User: The target is a DUF1573 domain-containing protein from Chryseobacterium.

Target sequence: MKKLQITALLAVMAFSPFYAGVLPADNTSIVKTVADAIKWNSESIDVGKIPQGKPKIIRFEFTNTSSKPIIIENVAPSCGCTTADYTKDPILPGKKGFVEASYNAAAVGPFMKTVNVTTSDSKTPKTLSFKGVVAS

Starting nanobody, numbered sequentially: QVQLQESGGGLVQPGGSLRLSCIASGRTSSIYFMGWFRQVPGKERTFVSGIYWGDGRTYYVNSVKGRFTISRDRAKNTVYLQMNSLKPEDTAVYYCAARLADKLRLYWGQGTQVTVSS

Predicted complex (target, then binder):
């Protein structure tokens, strides 16, 4: 098995085999090439002005851009003012998943809240955020 | 709110078979699916297989398709993983996981070691 340094940008045109024996011994490509397994449509949503006491639904969608199934392992809203729903099924390669926040809008004034999402492809949670202003 | 207990791990030669079991106890009425992950030391846990509790649909990662079979017994709140044609790269700690429909996190068992070695 050929252990090439994995470089995300090797859509390099036919870089000829370096003409017999000139393989660049260039090791400057020590690049962290781990491609993200998930692409979110948006990680931050501004809902603008919303009425007090009427729950607001904020939907975050993503695509599984990896070759393996992805499972949402945890969804953690930043406050009790937010409940959440999410794709409970494994998300197959190329398919979409979602996390929805339901913000209760009980407190008047500006807000910014987050939802931390852990997926099976990474130890590090993704922080999703939403903001706006509750008007009475 | 749900406890998961795995069993059935062990040492087996390449080409051999093992059957893992996982019993769910506690608040099991909302189980949505159960499944198996595995973890090699120093690496993240990775999904292996899962089964939908209601209709029995199954999922497998490509590396185990045709060799592993997941099944469930809803009356016993138990999921099984039949592992055939085992290879050294299947060596890992296998964790049972459960999704409850009304909860925001997966629930995990403590793991059972599977070692495939001559």
């Amino acid at each position: 098995m050929k252990k090439l340094q994995i470089t995300a940008l090797l859509a390099v045109m036919a870089f000829s085999p370096f003409y017999a024996g000139v393989l660049p011994a260039d090791n400057t490509s020590i690049v962290k090439t781990v491609a993200d397994a998930i692409k979110w449509n948006s990680e931050s949503i501004d809902v603008g002005k919303i009425p007090q006491g009427k729950p607001k639904i904020i939907r975050f969608e993503f695509t599984n851009t990896s070759s393996k199934p992805i499972i949402i392992e945890n969804v953690a809203p930043s406050c009790g003012c937010t409940t959440a729903d999410y794709t409970k099924d494994p998300i197959l390669p190329g398919k979409k998943g979602f996390v929805e926040a339901s913000y209760n809008a009980a407190a008047v004034g500006p807000f910014m809240k987050t939802v931390n999402v852990t997926t099976s492809d990474s130890k590090t949670p993704k922080t999703l955020s939403f903001k706006g202003v509750v008007a009475s | 709110q749900v406890q998961l207990q795995e069993s059935g791990g062990g040492l087996v030669q390449p080409g051999g078979s093992l059957r893992l079991s996982c019993i769910a106890s506690g608040r099991t009425s909302s189980i949505y699916f159960m499944g198996w992950f595995r973890q090699v030391p120093g690496k993240e846990r990775t999904f292996v297989s899962g089964i939908y509790w209601g209709d029995g649909r199954t999922y497998y990662v490509n590396s185990v398709k045709g060799r592993f079979t997941i099944s469930r017994d809803r009356a016993k709140n138990t999921v099984y993983l039949q592992m055939n044609s085992l290879k050294p790269e299947d060596t890992a700690v296998y964790y049972c996981a459960a999704r409850l429909a009304d909860k925001l996190r997966l629930y995990w068992g403590q793991g059972t070691q599977v070692t495939v070695s001559s």

The structures and binding effects discussed here, however plausible, are computed rather than measured.

The nanobody's R99, in CDR3, hydrogen-bonds to target Y86 and the backbone of I72 and K88, and rests against Y86 and K88. Is the R99W mutant predicted to retain less affinity than the start?

Advisor: Yes, far less, and no reliable bound arrangement emerges. Tryptophan offers packing surface, but its rigid rings probably cannot reproduce arginine's reach and fan of hydrogen bonds. The starting sequence remains the working design.

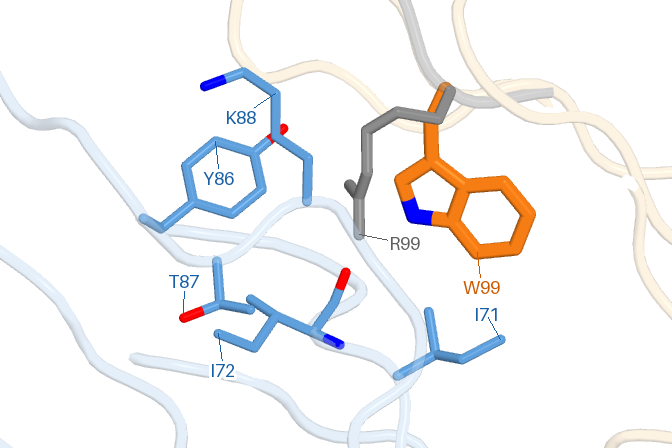
R99W overlaid on the earlier pose near target I72, Y86 and K88, with the old side chain gray, the new one orange and target residues blue. Throughout, dashed lines are the polar contacts of just the one model drawn; the description keeps to bonds found in a majority of the models.

User: In CDR2, Y59 lies against target P90 and L92. Could Y59G give the binder a tighter hold?

Advisor: No, the predicted hold is much looser, with no dependable placement on the target. Glycine removes the ring covering that nonpolar patch and may also make the backbone too flexible. Y59 stays.

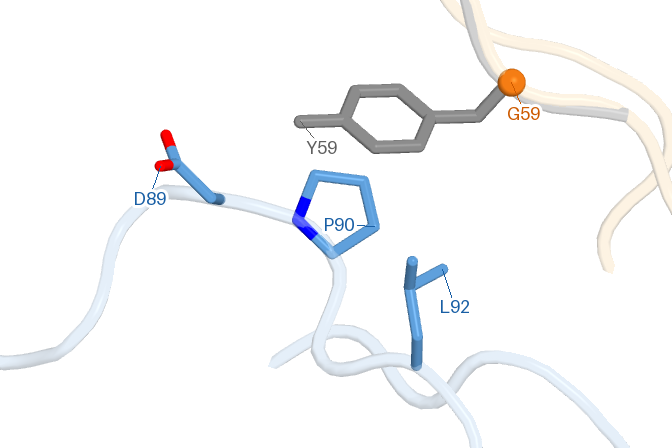
Y59G overlaid on the earlier pose, beside target D89, P90 and L92.

User: K103 in CDR3 hydrogen-bonds through its backbone to target Y86. Characterise the binding outcome of K103T.

Advisor: Predicted binding is impaired, so K103 stays. Threonine keeps the backbone bond, leaving the loss unexplained by the contacts. Its branched side chain may suit the loop's shape less well.

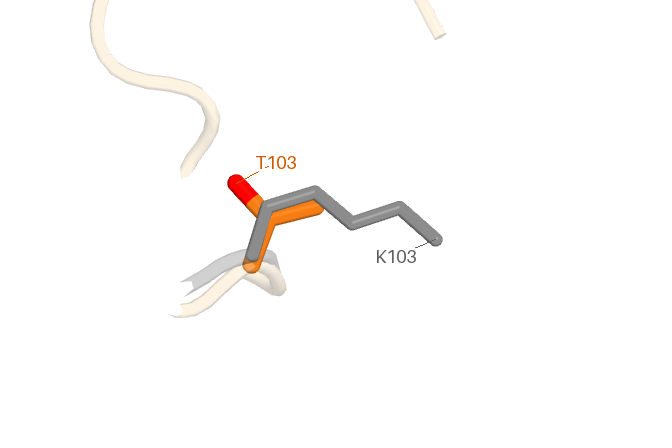
K103T, with no target residue near enough to be drawn.

User: In CDR1, F33 touches target I71, while the binder's R99 bonds to target I72, Y86 and K88. Does F33Y/R99Y retain less affinity than the working design?

Advisor: Yes, it is predicted to retain far less, and its position on the target is uncertain. Losing arginine's hydrogen bonds is a likely cause, though the added hydroxyl at position 33 cannot be judged separately. Neither change is kept.

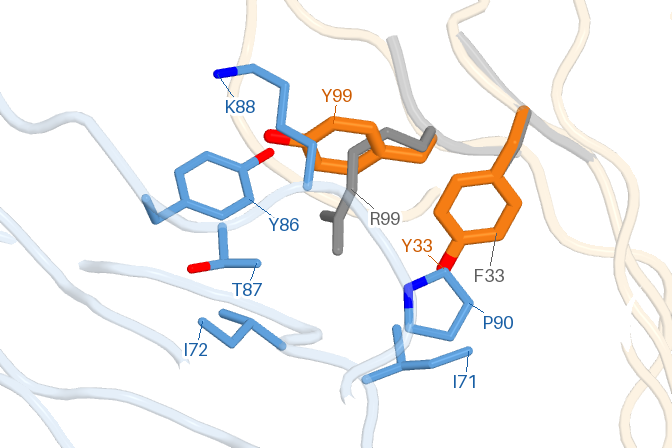
F33Y/R99Y overlaid on the earlier pose, near target I71, Y86, K88 and P90.

User: R105 in CDR3 leans on target N74. Could R105K tighten the hold?

Advisor: No, the modelled hold stays similar. Lysine also leans on N74, and framework E44 gains a hydrogen bond to the backbone of target S122. Either long, positive side chain seems adequate here, and the working design keeps R105.

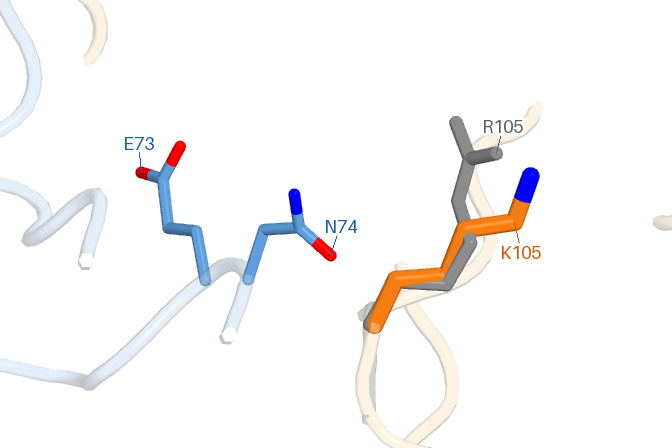
R105K beside target E73 and N74.

User: D102 in CDR3 makes no lasting contact with the target. How would you characterise binding after D102G?

Advisor: It is severely impaired in the prediction, which finds no convincing complex. Direct contacts do not account for this. Aspartate may help organise CDR3, or glycine may let the loop wander from its binding shape. D102 stays.

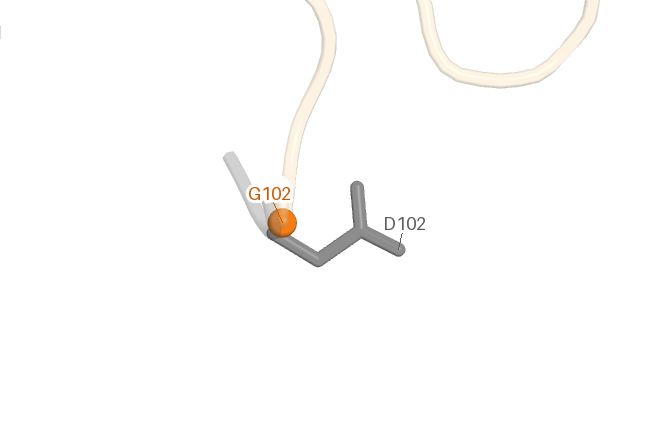
D102G, with no target residue close enough to appear.

User: Does R99E, replacing the arginine that bonds to target I72, Y86 and K88, leave less affinity?

Advisor: Yes, far less is predicted, with no settled binding geometry. Glutamate might look like a partner for target K88, but it cannot donate hydrogen bonds to backbone oxygens as arginine probably does. R99 is retained.

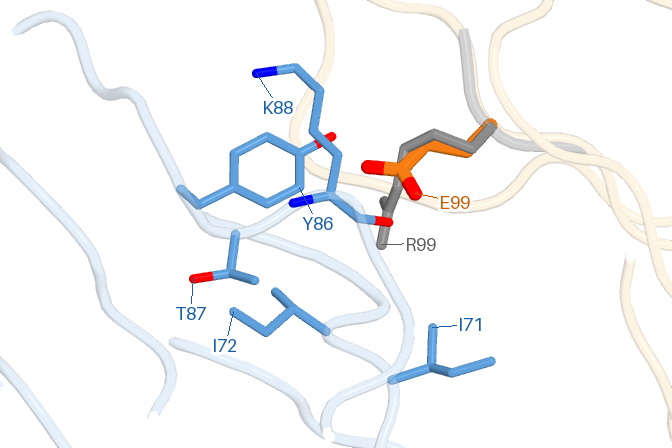
R99E overlaid on the earlier pose, near target I72, Y86 and K88.

User: S29 in CDR1 has no persistent target contact. L104 in CDR3 sits against target V75, A84 and Y86, and bonds backbone to backbone with V75. Could S29F/L104Y give a tighter hold?

Advisor: Yes, a tighter hold is predicted, and this mutant becomes the working design. Y104 keeps leucine's packing partners, reaches target P77 and hydrogen-bonds to the backbone of A84, though the bond with V75 disappears. The binder's F29 finds no steady partner.

In the framework, E44 gains a salt bridge to target K68 and stops packing against S122 and K123, while F47 trades target I71 for P90. Tyrosine's broader surface and hydroxyl plausibly explain the gain, but this mutant alone cannot separate the two changes.

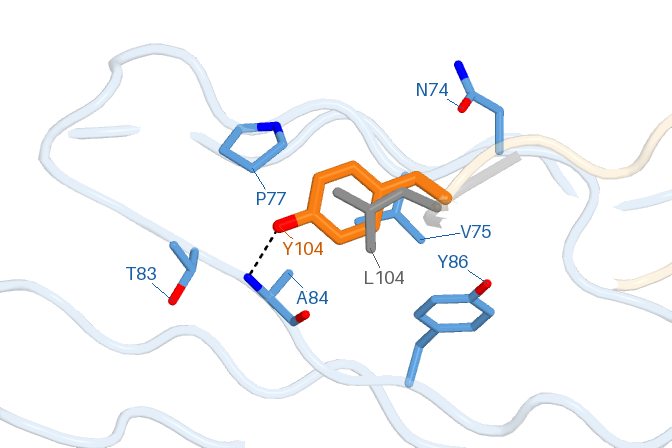
L104Y among target V75, P77, A84 and Y86.

User: Y104 now covers target V75, P77, A84 and Y86. Characterise the outcome of Y104S.

Advisor: Computed binding is greatly impaired, and the nanobody cannot be placed reliably. Serine keeps a hydroxyl but is probably too short to cover the patch or reach the backbone of target A84. Y104 stays.

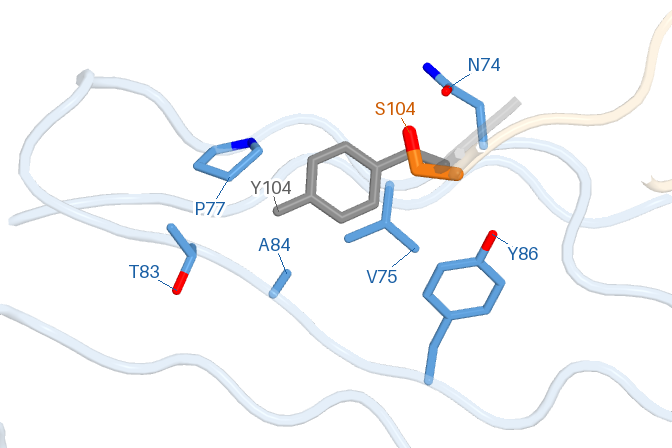
Y104S beside target V75, P77, A84 and Y86.

User: In the working design, Y59 rests on target P69 and L92. Does Y59H retain less affinity?

Advisor: Yes, its predicted affinity is lower. H59 makes no lasting target contact, and a hydrogen bond gained between the binder's Y52 and target D89 does not compensate. The smaller, more polar ring probably suits the proline and leucine surface poorly, so Y59 is kept.

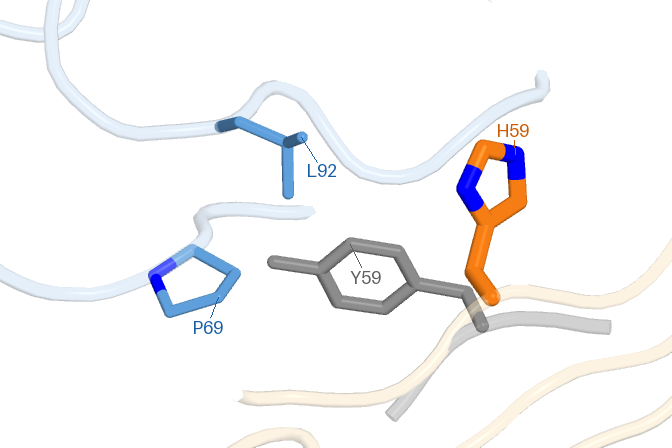
Y59H near target P69 and L92.

User: Y104L removes the ring lying against target V75, P77, A84 and Y86, while leaving the binder's F29 in place. Could it tighten the hold?

Advisor: No, the modelled hold is looser. Leucine touches the same residues and restores the backbone bond with target V75, and framework F47 regains target I71, but the bond to target A84 is lost. This comparison isolates tyrosine as beneficial, perhaps through that bond or a fuller fit. Y104 remains.

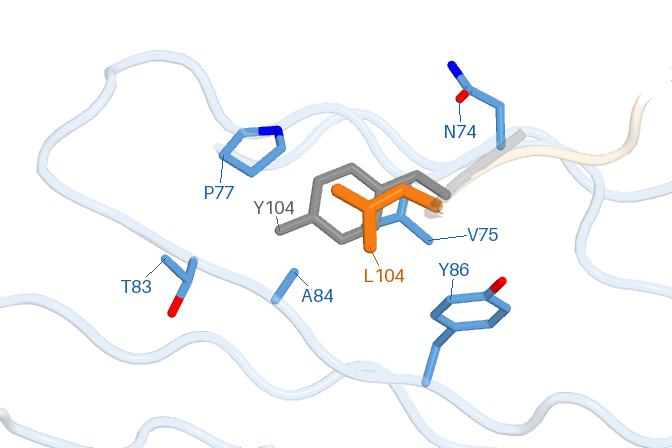
Y104L against target V75, P77, A84 and Y86.

User: Y32 in CDR1 lies against target K88 and D89 and hydrogen-bonds to D89, while the binder's Y104 covers the patch around target V75. Characterise binding for Y32K/Y104E.

Advisor: It is predicted to be heavily impaired, with no trustworthy bound structure. Both rings give way to charged side chains, and glutamate may be costly on a largely nonpolar patch. Either change could be responsible, and both are dropped.

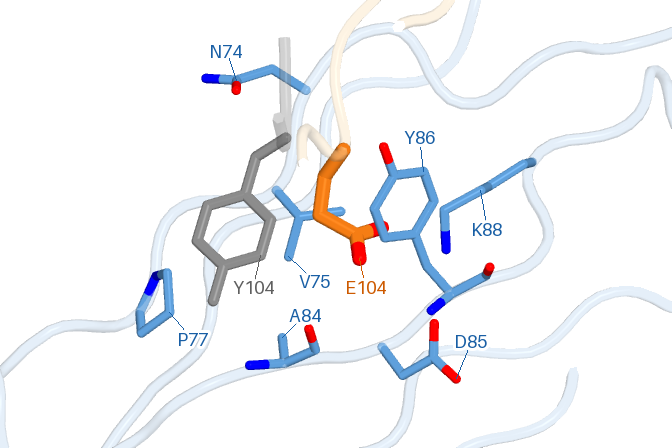
Y104E overlaid on the earlier pose, near target V75, P77, A84 and Y86.

User: A101 in CDR3 only grazes target K88, and the binder's Y32 contacts target K88 and D89. Does Y32K/A101D retain less affinity?

Advisor: Yes, far less is expected, and no clear binding mode emerges. The new charges look complementary to target D89 and K88, but such pairing may not repay lost aromatic packing or a disturbed loop. Their separate effects are unknown, and neither change is kept.

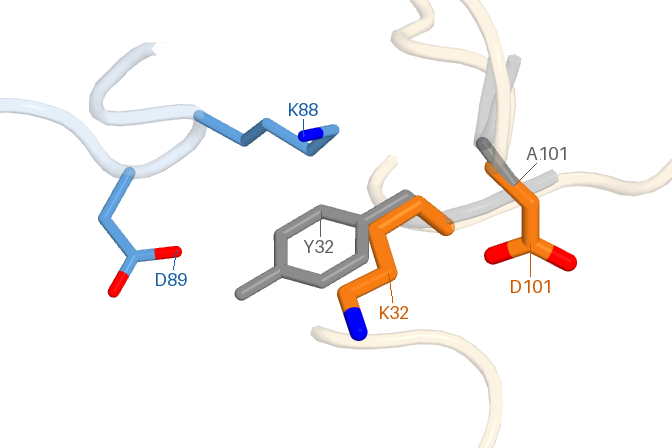
Y32K/A101D overlaid on the earlier pose, beside target K88 and D89.

User: The binder's Y59 touches target P69 and L92. L106 in CDR3 touches target I71 and E73, pairing its backbone with that of E73. Could Y59L/L106M give a tighter hold?

Advisor: No, the computed hold is much looser. M106 preserves leucine's contacts, whereas L59 touches only target P90. That points toward position 59, consistent with its other replacements, although a cost from methionine cannot be excluded. The working design is unchanged.

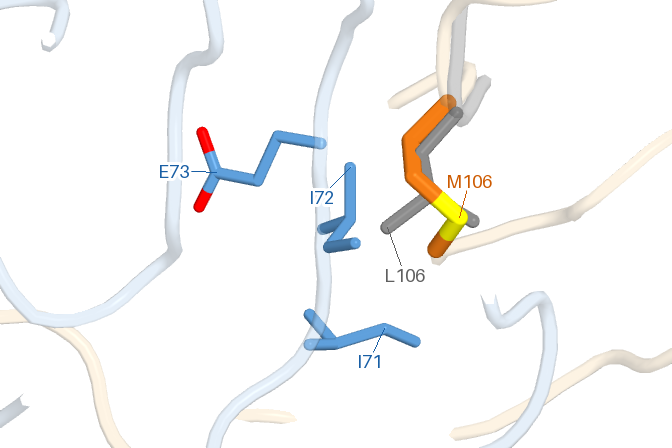
L106M beside target I71, I72 and E73.

User: Y52 in CDR2 sits against target D89. Characterise the outcome of Y52L.

Advisor: Predicted binding is improved, and Y52L joins the working design. Leucine still touches D89. The binder's F47 regains target I71, and its Y59 regains target P90. Meanwhile, its F33 and F47 leave P90, and its E44 loses the salt bridge to target K68. The smaller side chain may let neighbouring rings settle more favorably, since its own contact offers no clear explanation.

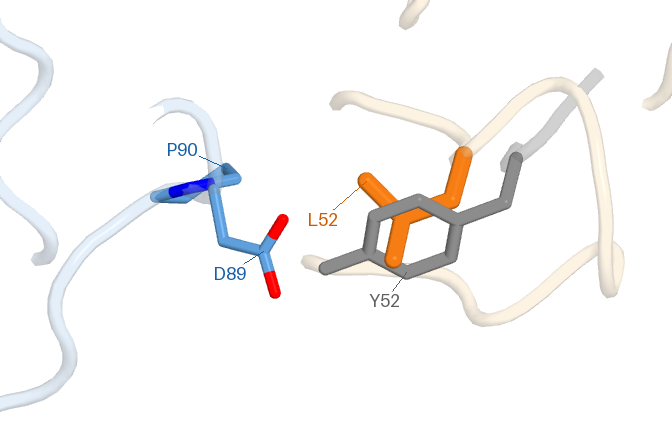
Y52L next to target D89 and P90.

User: The binder's Y32 bonds to target D89, and its R99 to target I72, Y86 and K88. Does Y32N/R99M retain less affinity than the working design?

Advisor: Yes, the prediction gives far less, without a credible bound arrangement. Methionine lacks arginine's hydrogen-bond donors and asparagine lacks tyrosine's broad face, so both may contribute. Neither is carried forward.

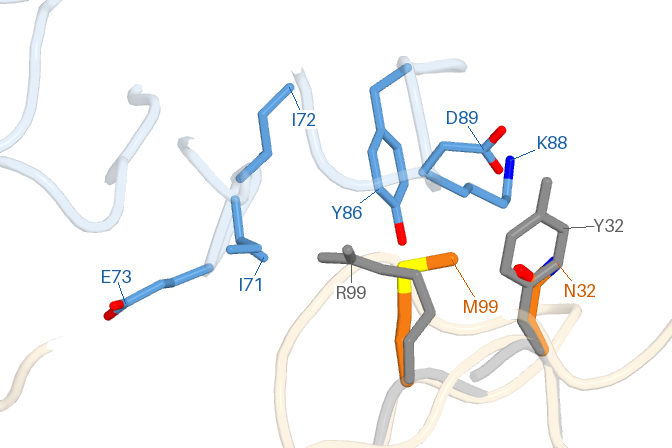
Y32N/R99M overlaid on the earlier pose, near target I72, Y86, K88 and D89.

User: Which design comes out best overall?

Advisor: S29F/Y52L/L104Y, which has a confidently modelled interface and is predicted to bind far better than the start.

Its sequence: QVQLQESGGGLVQPGGSLRLSCIASGRTFSIYFMGWFRQVPGKERTFVSGILWGDGRTYYVNSVKGRFTISRDRAKNTVYLQMNSLKPEDTAVYYCAARLADKYRLYWGQGTQVTVSS

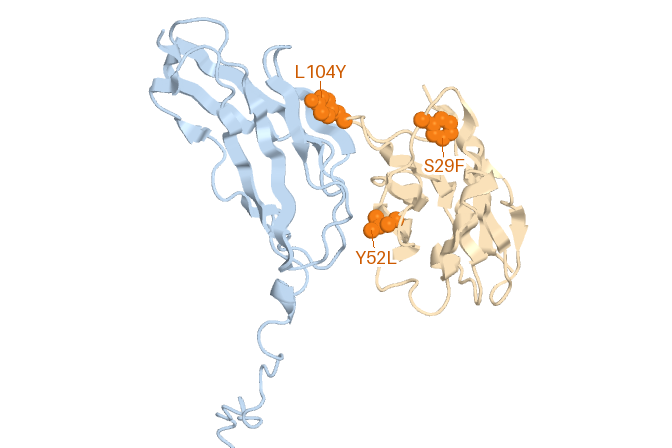
The whole final complex, with the target pale blue, the binder pale orange and the side chains changed by S29F/Y52L/L104Y as orange spheres.

User: What does this target want from a binder?

Advisor: The predictions favor a CDR3 with arginine at 99, bonding to target I72, Y86 and K88, and tyrosine at 104, covering target V75, P77, A84 and Y86. Backbone bonds from the binder's K103 and L106 to target Y86 and E73 accompany them, and position 105 accepts arginine or lysine.

Outside CDR3, they favor tyrosine at 59 against target P90 and L92, and leucine over tyrosine at 52. The binder's F33, F37 and F47 gather around target I71. Its Y32, against target K88 and D89, looks worth keeping, though it is only replaced alongside other changes. Its F29 has no demonstrated benefit of its own.

The predictions disfavor replacing the binder's R99, shrinking its rings at 59 or 104, and trading interface aromatics for charges. They also caution against D102G and K103T, suggesting that side chains with no steady target contact can still matter to the loop's shape.